The site on ADP-ribosylation factor-like protein 14 poses a mixed chemical problem. Hydrophobic helix side chains lie close to lysines, arginines, glutamates and exposed backbone, so an antibody must cover nonpolar surface while finding partners for the polar groups it takes out of water.

Target sequence: MGSLGSKNPQTKQAQVLLLGLDSAGKSTLLYKLKLAKDITTIPTIGFNVEMIELERNLSLTVWDVGGQEKMRTVWGCYCENTDGLVYVVDSTDKQRLEESQRQFEHILKNEHIKNVPVVLLANKQDMPGALTAEDITRMFKVKKLCSDRNWYVQPCCALTGEGLAQGFRKLTGFVKSHMKSRGDTLAFFKQN

Starting antibody Fv: VH: QVQLQQSGAELARPGASVKLSCKASGYTFTSYDISWVKQRTGQGLEWIGENDPSHRLTYHNEKFRGKATLTADKSSSTAYVQLSSLTSEDSAVYFCARFGSYPSNGYWGQGTLVTVSA VL: DVLMTQTPLSLPVSLGDQASISCRSSQSFLDILLLPSLEWYLQKPGQSPKLLIYKASNRASGVPDRFSGSGSGTDFTLKISRVEAEDLGVYYCFQTGLLTFTFGGGTKLEIK

All structures and changes in binding described here are computed predictions, and none has been measured. Numbering runs sequentially along each chain, and residues without a heavy-chain or light-chain label belong to the target. Each mutant is made from, and compared with, the best design so far, called the incumbent.

## Light-chain L33→F

Light-chain L33, in CDR-L1, rests against the target's K32, G161 and L164. With phenylalanine here, the design ranks far higher and becomes the incumbent. The ring keeps K32 and L164, leaves G161, and reaches the target's L33, A165 and F168, probably filling the hydrophobic space between the helices more completely. Light-chain K55 also gains a salt bridge to E162.

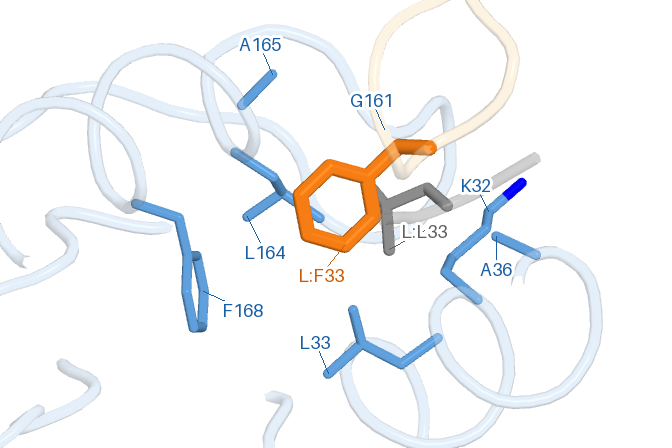
Light-chain L33→F, with the old side chain gray, the new one orange, and target residues including K32, L33, L164 and F168 blue. In every panel, a dashed line is a polar contact in that particular model; the text follows the consensus of the predictions, so the two can differ.

## Heavy-chain H55→N

In CDR-H2, heavy-chain H55 contacts N150 and F174 and hydrogen-bonds to the backbone of W151. Predicted binding is greatly reduced, and the incumbent stands. The model cannot place this mutant with confidence, so there are no new contacts to interpret. The smaller side chain may support the loop poorly among its present neighbours, but that is conjecture.

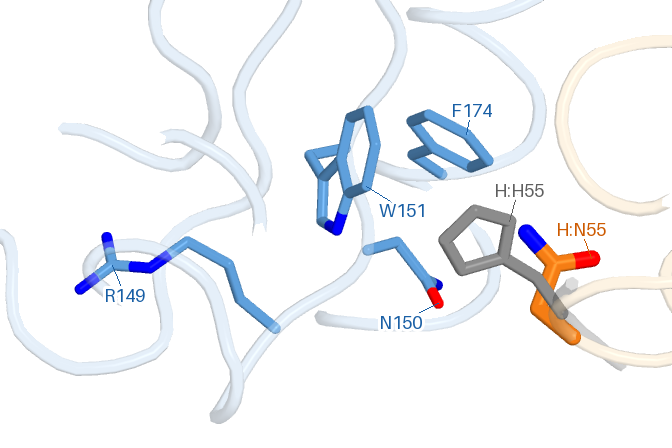
Heavy-chain H55→N beside target residues R149, N150, W151 and F174.

## Heavy-chain D33→Y / light-chain F33→W

Heavy-chain D33, in CDR-H1, forms a salt bridge with K170, while light-chain F33 sits among the target's K32, L33, L164, A165 and F168. The double mutant is much less likely to bind, by the model, and is dropped. No reliable pose emerges. Tyrosine removes a charge partner and tryptophan may be too bulky, but their effects cannot be separated here.

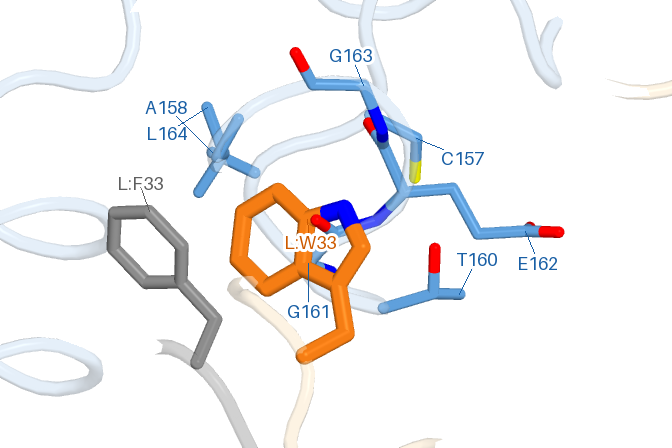
Light-chain F33→W, laid onto the earlier design's pose, near target residues including C157, G161, E162 and L164.

## Light-chain L35→I

Light-chain L35, in CDR-L1, lies against G161 and E162. Swapping it for its isomer leaves predicted binding essentially unchanged, so leucine stays. Isoleucine contacts only G161, which suggests that the exact shape of this side chain matters little.

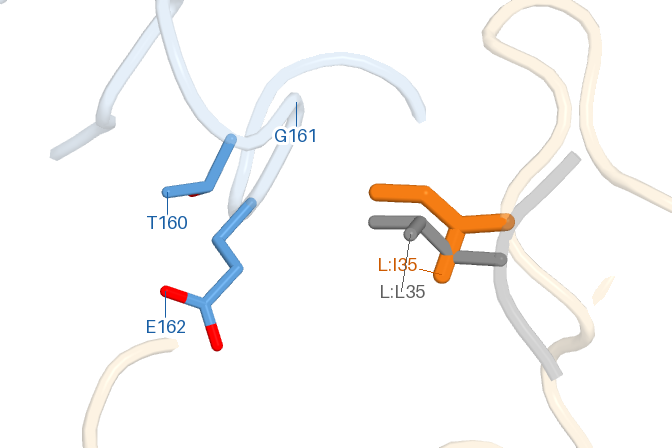
Light-chain L35→I beside target residues T160, G161 and E162.

## Heavy-chain Y32→F / light-chain L99→R

Heavy-chain Y32, in CDR-H1, only grazes Y152. Light-chain L99, in CDR-L3, leans on R169 and hydrogen-bonds to it through its own backbone. The pair ranks about level with the incumbent, and neither mutation is kept. Phenylalanine still just brushes Y152, while arginine loses the packing but retains the hydrogen bond, plausibly because a backbone bond needs no particular side chain.

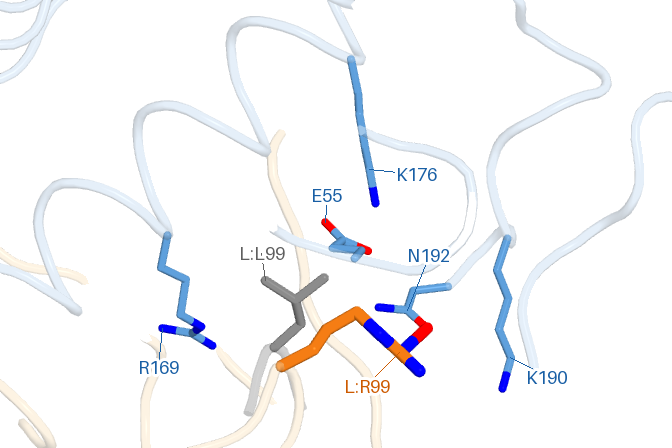
Light-chain L99→R with target residues including E55, R169 and K176.

## Heavy-chain G100→R

Heavy-chain G100, in CDR-H3, makes only glancing contact with Q166. Arginine is expected to help greatly, and this mutant becomes the incumbent. The new residue itself touches E162 and Q166 only lightly. Elsewhere, heavy-chain Y102 gains a backbone hydrogen bond to Q166 and heavy-chain Y59 meets G173, while light-chain F33 loses K32. Attraction to the acidic E162 may contribute, as may replacing a flexible glycine, though the direct contacts alone do not explain so large a gain.

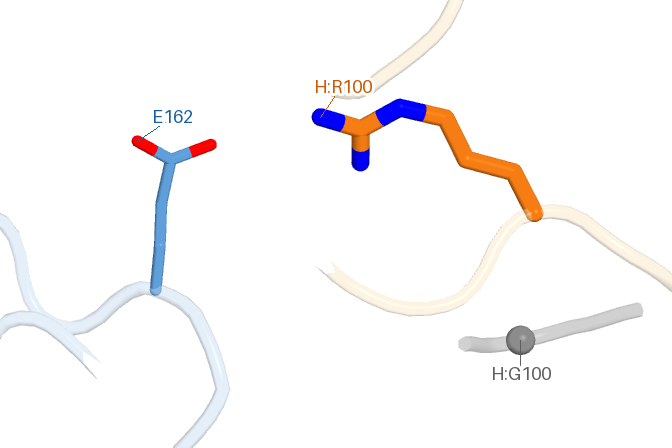
Heavy-chain G100→R near target residue E162, with the old binder laid onto the new pose.

## Light-chain L99→Q

Light-chain L99 now contacts both R169 and T172, and its backbone still bonds to R169. The glutamine mutant ranks far lower and is discarded. It retains the hydrogen bond and T172 but no longer packs against R169. The contacts just gained by heavy-chain Y59 and Y102 disappear, as does that between light-chain L34 and the target's L35. Since arginine also gave up the R169 packing without an evident penalty, these wider losses are the likelier cause.

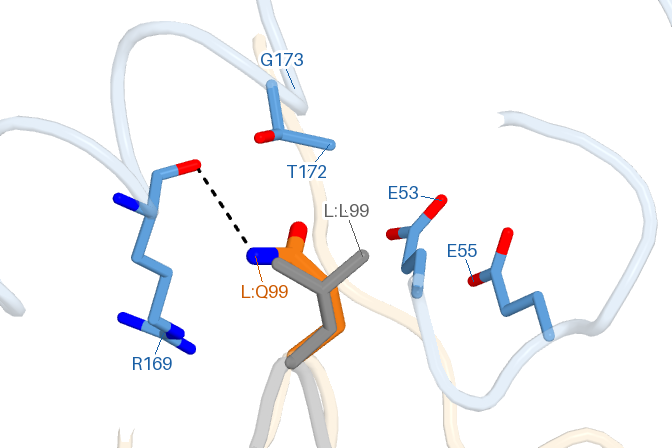
Light-chain L99→Q with target residues including E55, R169, T172 and G173.

## Heavy-chain S54→Q / heavy-chain S101→D

Heavy-chain S54, in CDR-H2, has no consistent contact with the target, and heavy-chain S101, in CDR-H3, skims Q154 and Q166. Together the mutations are expected to hurt badly, so the incumbent remains. Glutamine finds no stable partner, and aspartate only brushes Q166. Light-chain F33 regains K32, but heavy-chain Y102 loses C156, G163 and its hydrogen bond to Q166. The new charge may unsettle the adjacent tyrosine, although this pair does not isolate either mutation.

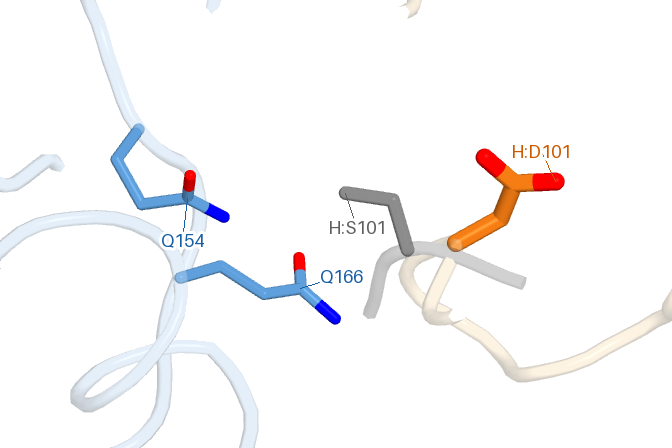
Heavy-chain S101→D beside target residues Q154 and Q166.

## Heavy-chain S54→Q / heavy-chain H55→N

Heavy-chain S54 still lacks a steady partner, while heavy-chain H55 touches N150 and F174 and bonds to the W151 backbone. Predicted binding is improved, and both mutations pass into the new incumbent. Asparagine reproduces the histidine's contacts, and glutamine packs against W151 and adds its own hydrogen bond to that backbone. Light-chain F33 recovers K32, though heavy-chain Y59 lets go of R169 and light-chain L35 of E162.

Each mutation appeared earlier in a mutant that ranked far lower. Perhaps the smaller asparagine leaves room for glutamine to reach the strand. However, asparagine alone was tested before heavy-chain R100 arrived, so the background may also matter.

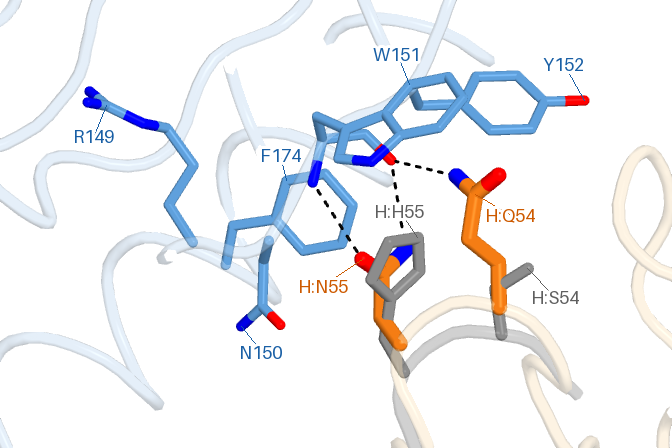
Heavy-chain S54→Q / heavy-chain H55→N with target residues including N150, W151 and F174.

## Heavy-chain L57→Y

Heavy-chain L57, in CDR-H2, sits against F174 and S177. The tyrosine mutant is about as likely to bind, by the model, and is not adopted. It keeps S177, trades F174 for G173, and hydrogen-bonds to the G173 backbone. Heavy-chain Y59 returns from G173 to R169, while heavy-chain Q54 loses its bond to W151. The gains and losses appear to cancel.

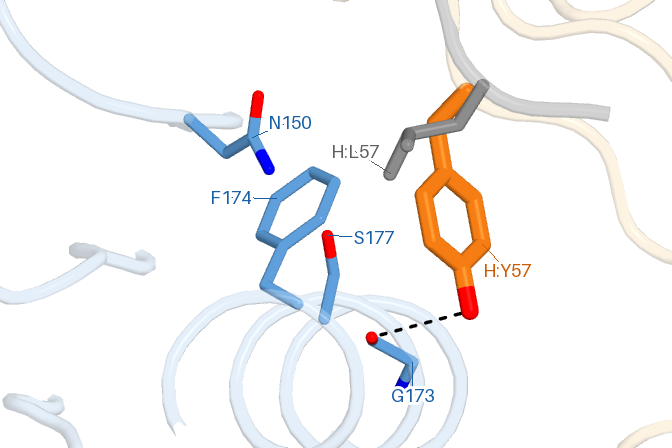
Heavy-chain L57→Y beside target residues N150, G173, F174 and S177.

## Light-chain L35→F

In this incumbent, light-chain L35 packs only against G161. Phenylalanine makes little difference to the ranking, and leucine is retained. The ring finds no lasting contact. Heavy-chain Y102 picks up C157, while light-chain D31 loses A165 and light-chain L34 loses A36. As with isoleucine, the result suggests a peripheral position with no pocket to fill.

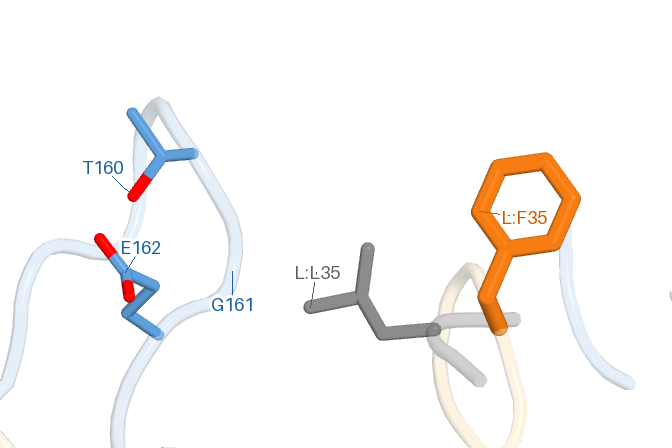
Light-chain L35→F near target residues T160, G161 and E162.

## Heavy-chain D33→Q

Heavy-chain D33, the salt-bridge partner of K170, now changes on its own. Predicted binding is sharply reduced, and aspartate stays. The model finds no trustworthy arrangement for the complex. Glutamine can hydrogen-bond but carries no charge, and both mutants that neutralize this position fare very poorly. The charge pair is therefore probably important, although both replacements are also larger than aspartate.

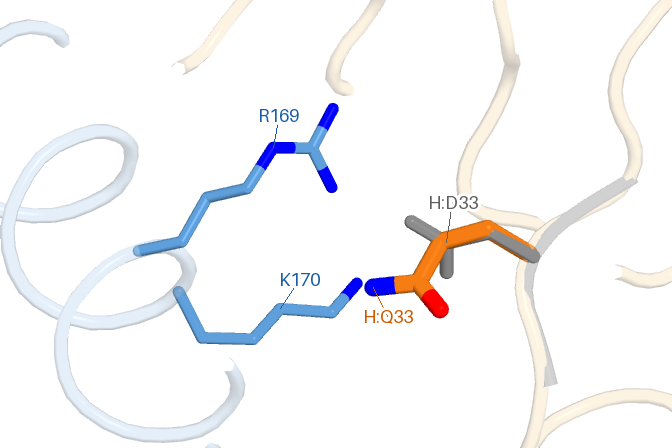
Heavy-chain D33→Q, laid onto the earlier design's pose, with target residues R169 and K170.

## Heavy-chain L57→V

Heavy-chain L57 again starts in contact with F174 and S177. Valine is expected neither to help nor to hurt, and the incumbent holds. The shorter side chain keeps F174 but loses S177, and heavy-chain Y59 regains packing against R169. This position seems to accommodate several sizes, perhaps because nearby contacts adjust.

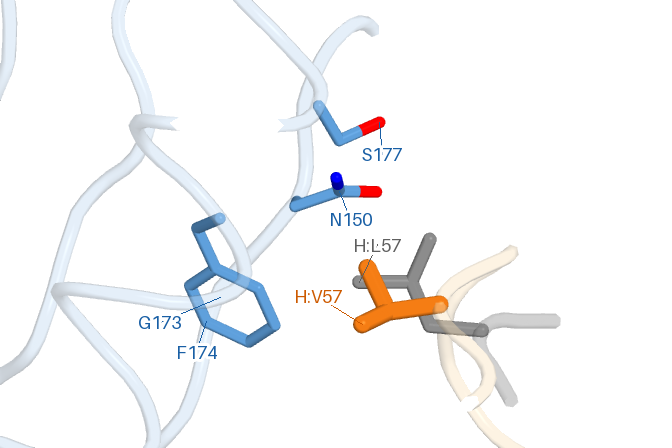
Heavy-chain L57→V beside target residues N150, G173, F174 and S177.

## Light-chain L34→G / light-chain L99→E

Light-chain L34, in CDR-L1, touches A36, and light-chain L99 now holds R169 through its backbone hydrogen bond alone. The mutant ranks about the same and is not carried forward. Glycine scarcely reaches A36, while glutamate keeps the backbone bond and adds a salt bridge to K176. Heavy-chain Y59 shifts from G173 to R169, heavy-chain L57 gains G173, and light-chain L35 loses G161. The new bridge may offset the lost packing, or both may count for little.

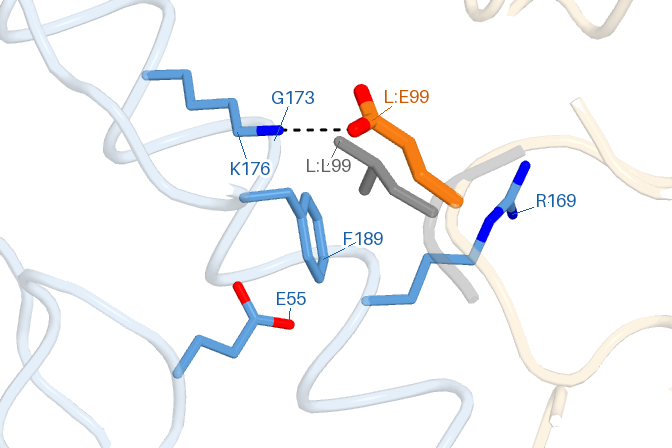
Light-chain L99→E with target residues including E55, R169 and K176.

## What the predictions favor

The best design combines light-chain L33→F with heavy-chain S54→Q / H55→N / G100→R, and it ranks far higher than the start.

Final sequence: VH: QVQLQQSGAELARPGASVKLSCKASGYTFTSYDISWVKQRTGQGLEWIGENDPQNRLTYHNEKFRGKATLTADKSSSTAYVQLSSLTSEDSAVYFCARFRSYPSNGYWGQGTLVTVSA VL: DVLMTQTPLSLPVSLGDQASISCRSSQSFLDIFLLPSLEWYLQKPGQSPKLLIYKASNRASGVPDRFSGSGSGTDFTLKISRVEAEDLGVYYCFQTGLLTFTFGGGTKLEIK

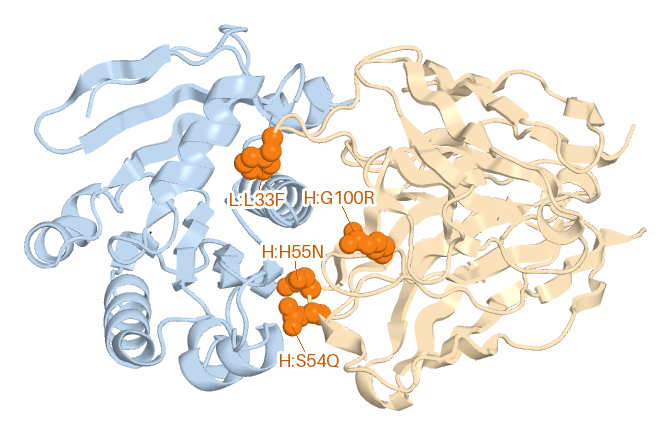
The whole final complex, with the target pale blue, the binder pale orange, and side chains that differ from the start as orange spheres.

In this confidently modelled interface, the predictions favor a phenylalanine at light-chain 33, set against the hydrophobic patch formed by the target's L33, L164, A165 and F168. They also favor matched charges. Heavy-chain D33 and D52 pair with K170, and heavy-chain E50 with R169, though only the first of these acids was varied. In the final model, heavy-chain R100 and light-chain K55 both form salt bridges with E162.

The W151 backbone suits amide side chains at heavy-chain 54 and 55, introduced together. Heavy-chain Y102, never itself mutated, spreads across the surface around P155 and bonds to Q166 through its backbone. Light-chain 35 and heavy-chain 57 tolerate the replacements tried without a predicted gain.

The predictions argue against neutralizing heavy-chain D33, placing glutamine at light-chain 99, or making heavy-chain H55→N without the accompanying heavy-chain changes. Aspartate at heavy-chain 101 and tryptophan at light-chain 33 also deserve caution, although each was tested only alongside another mutation.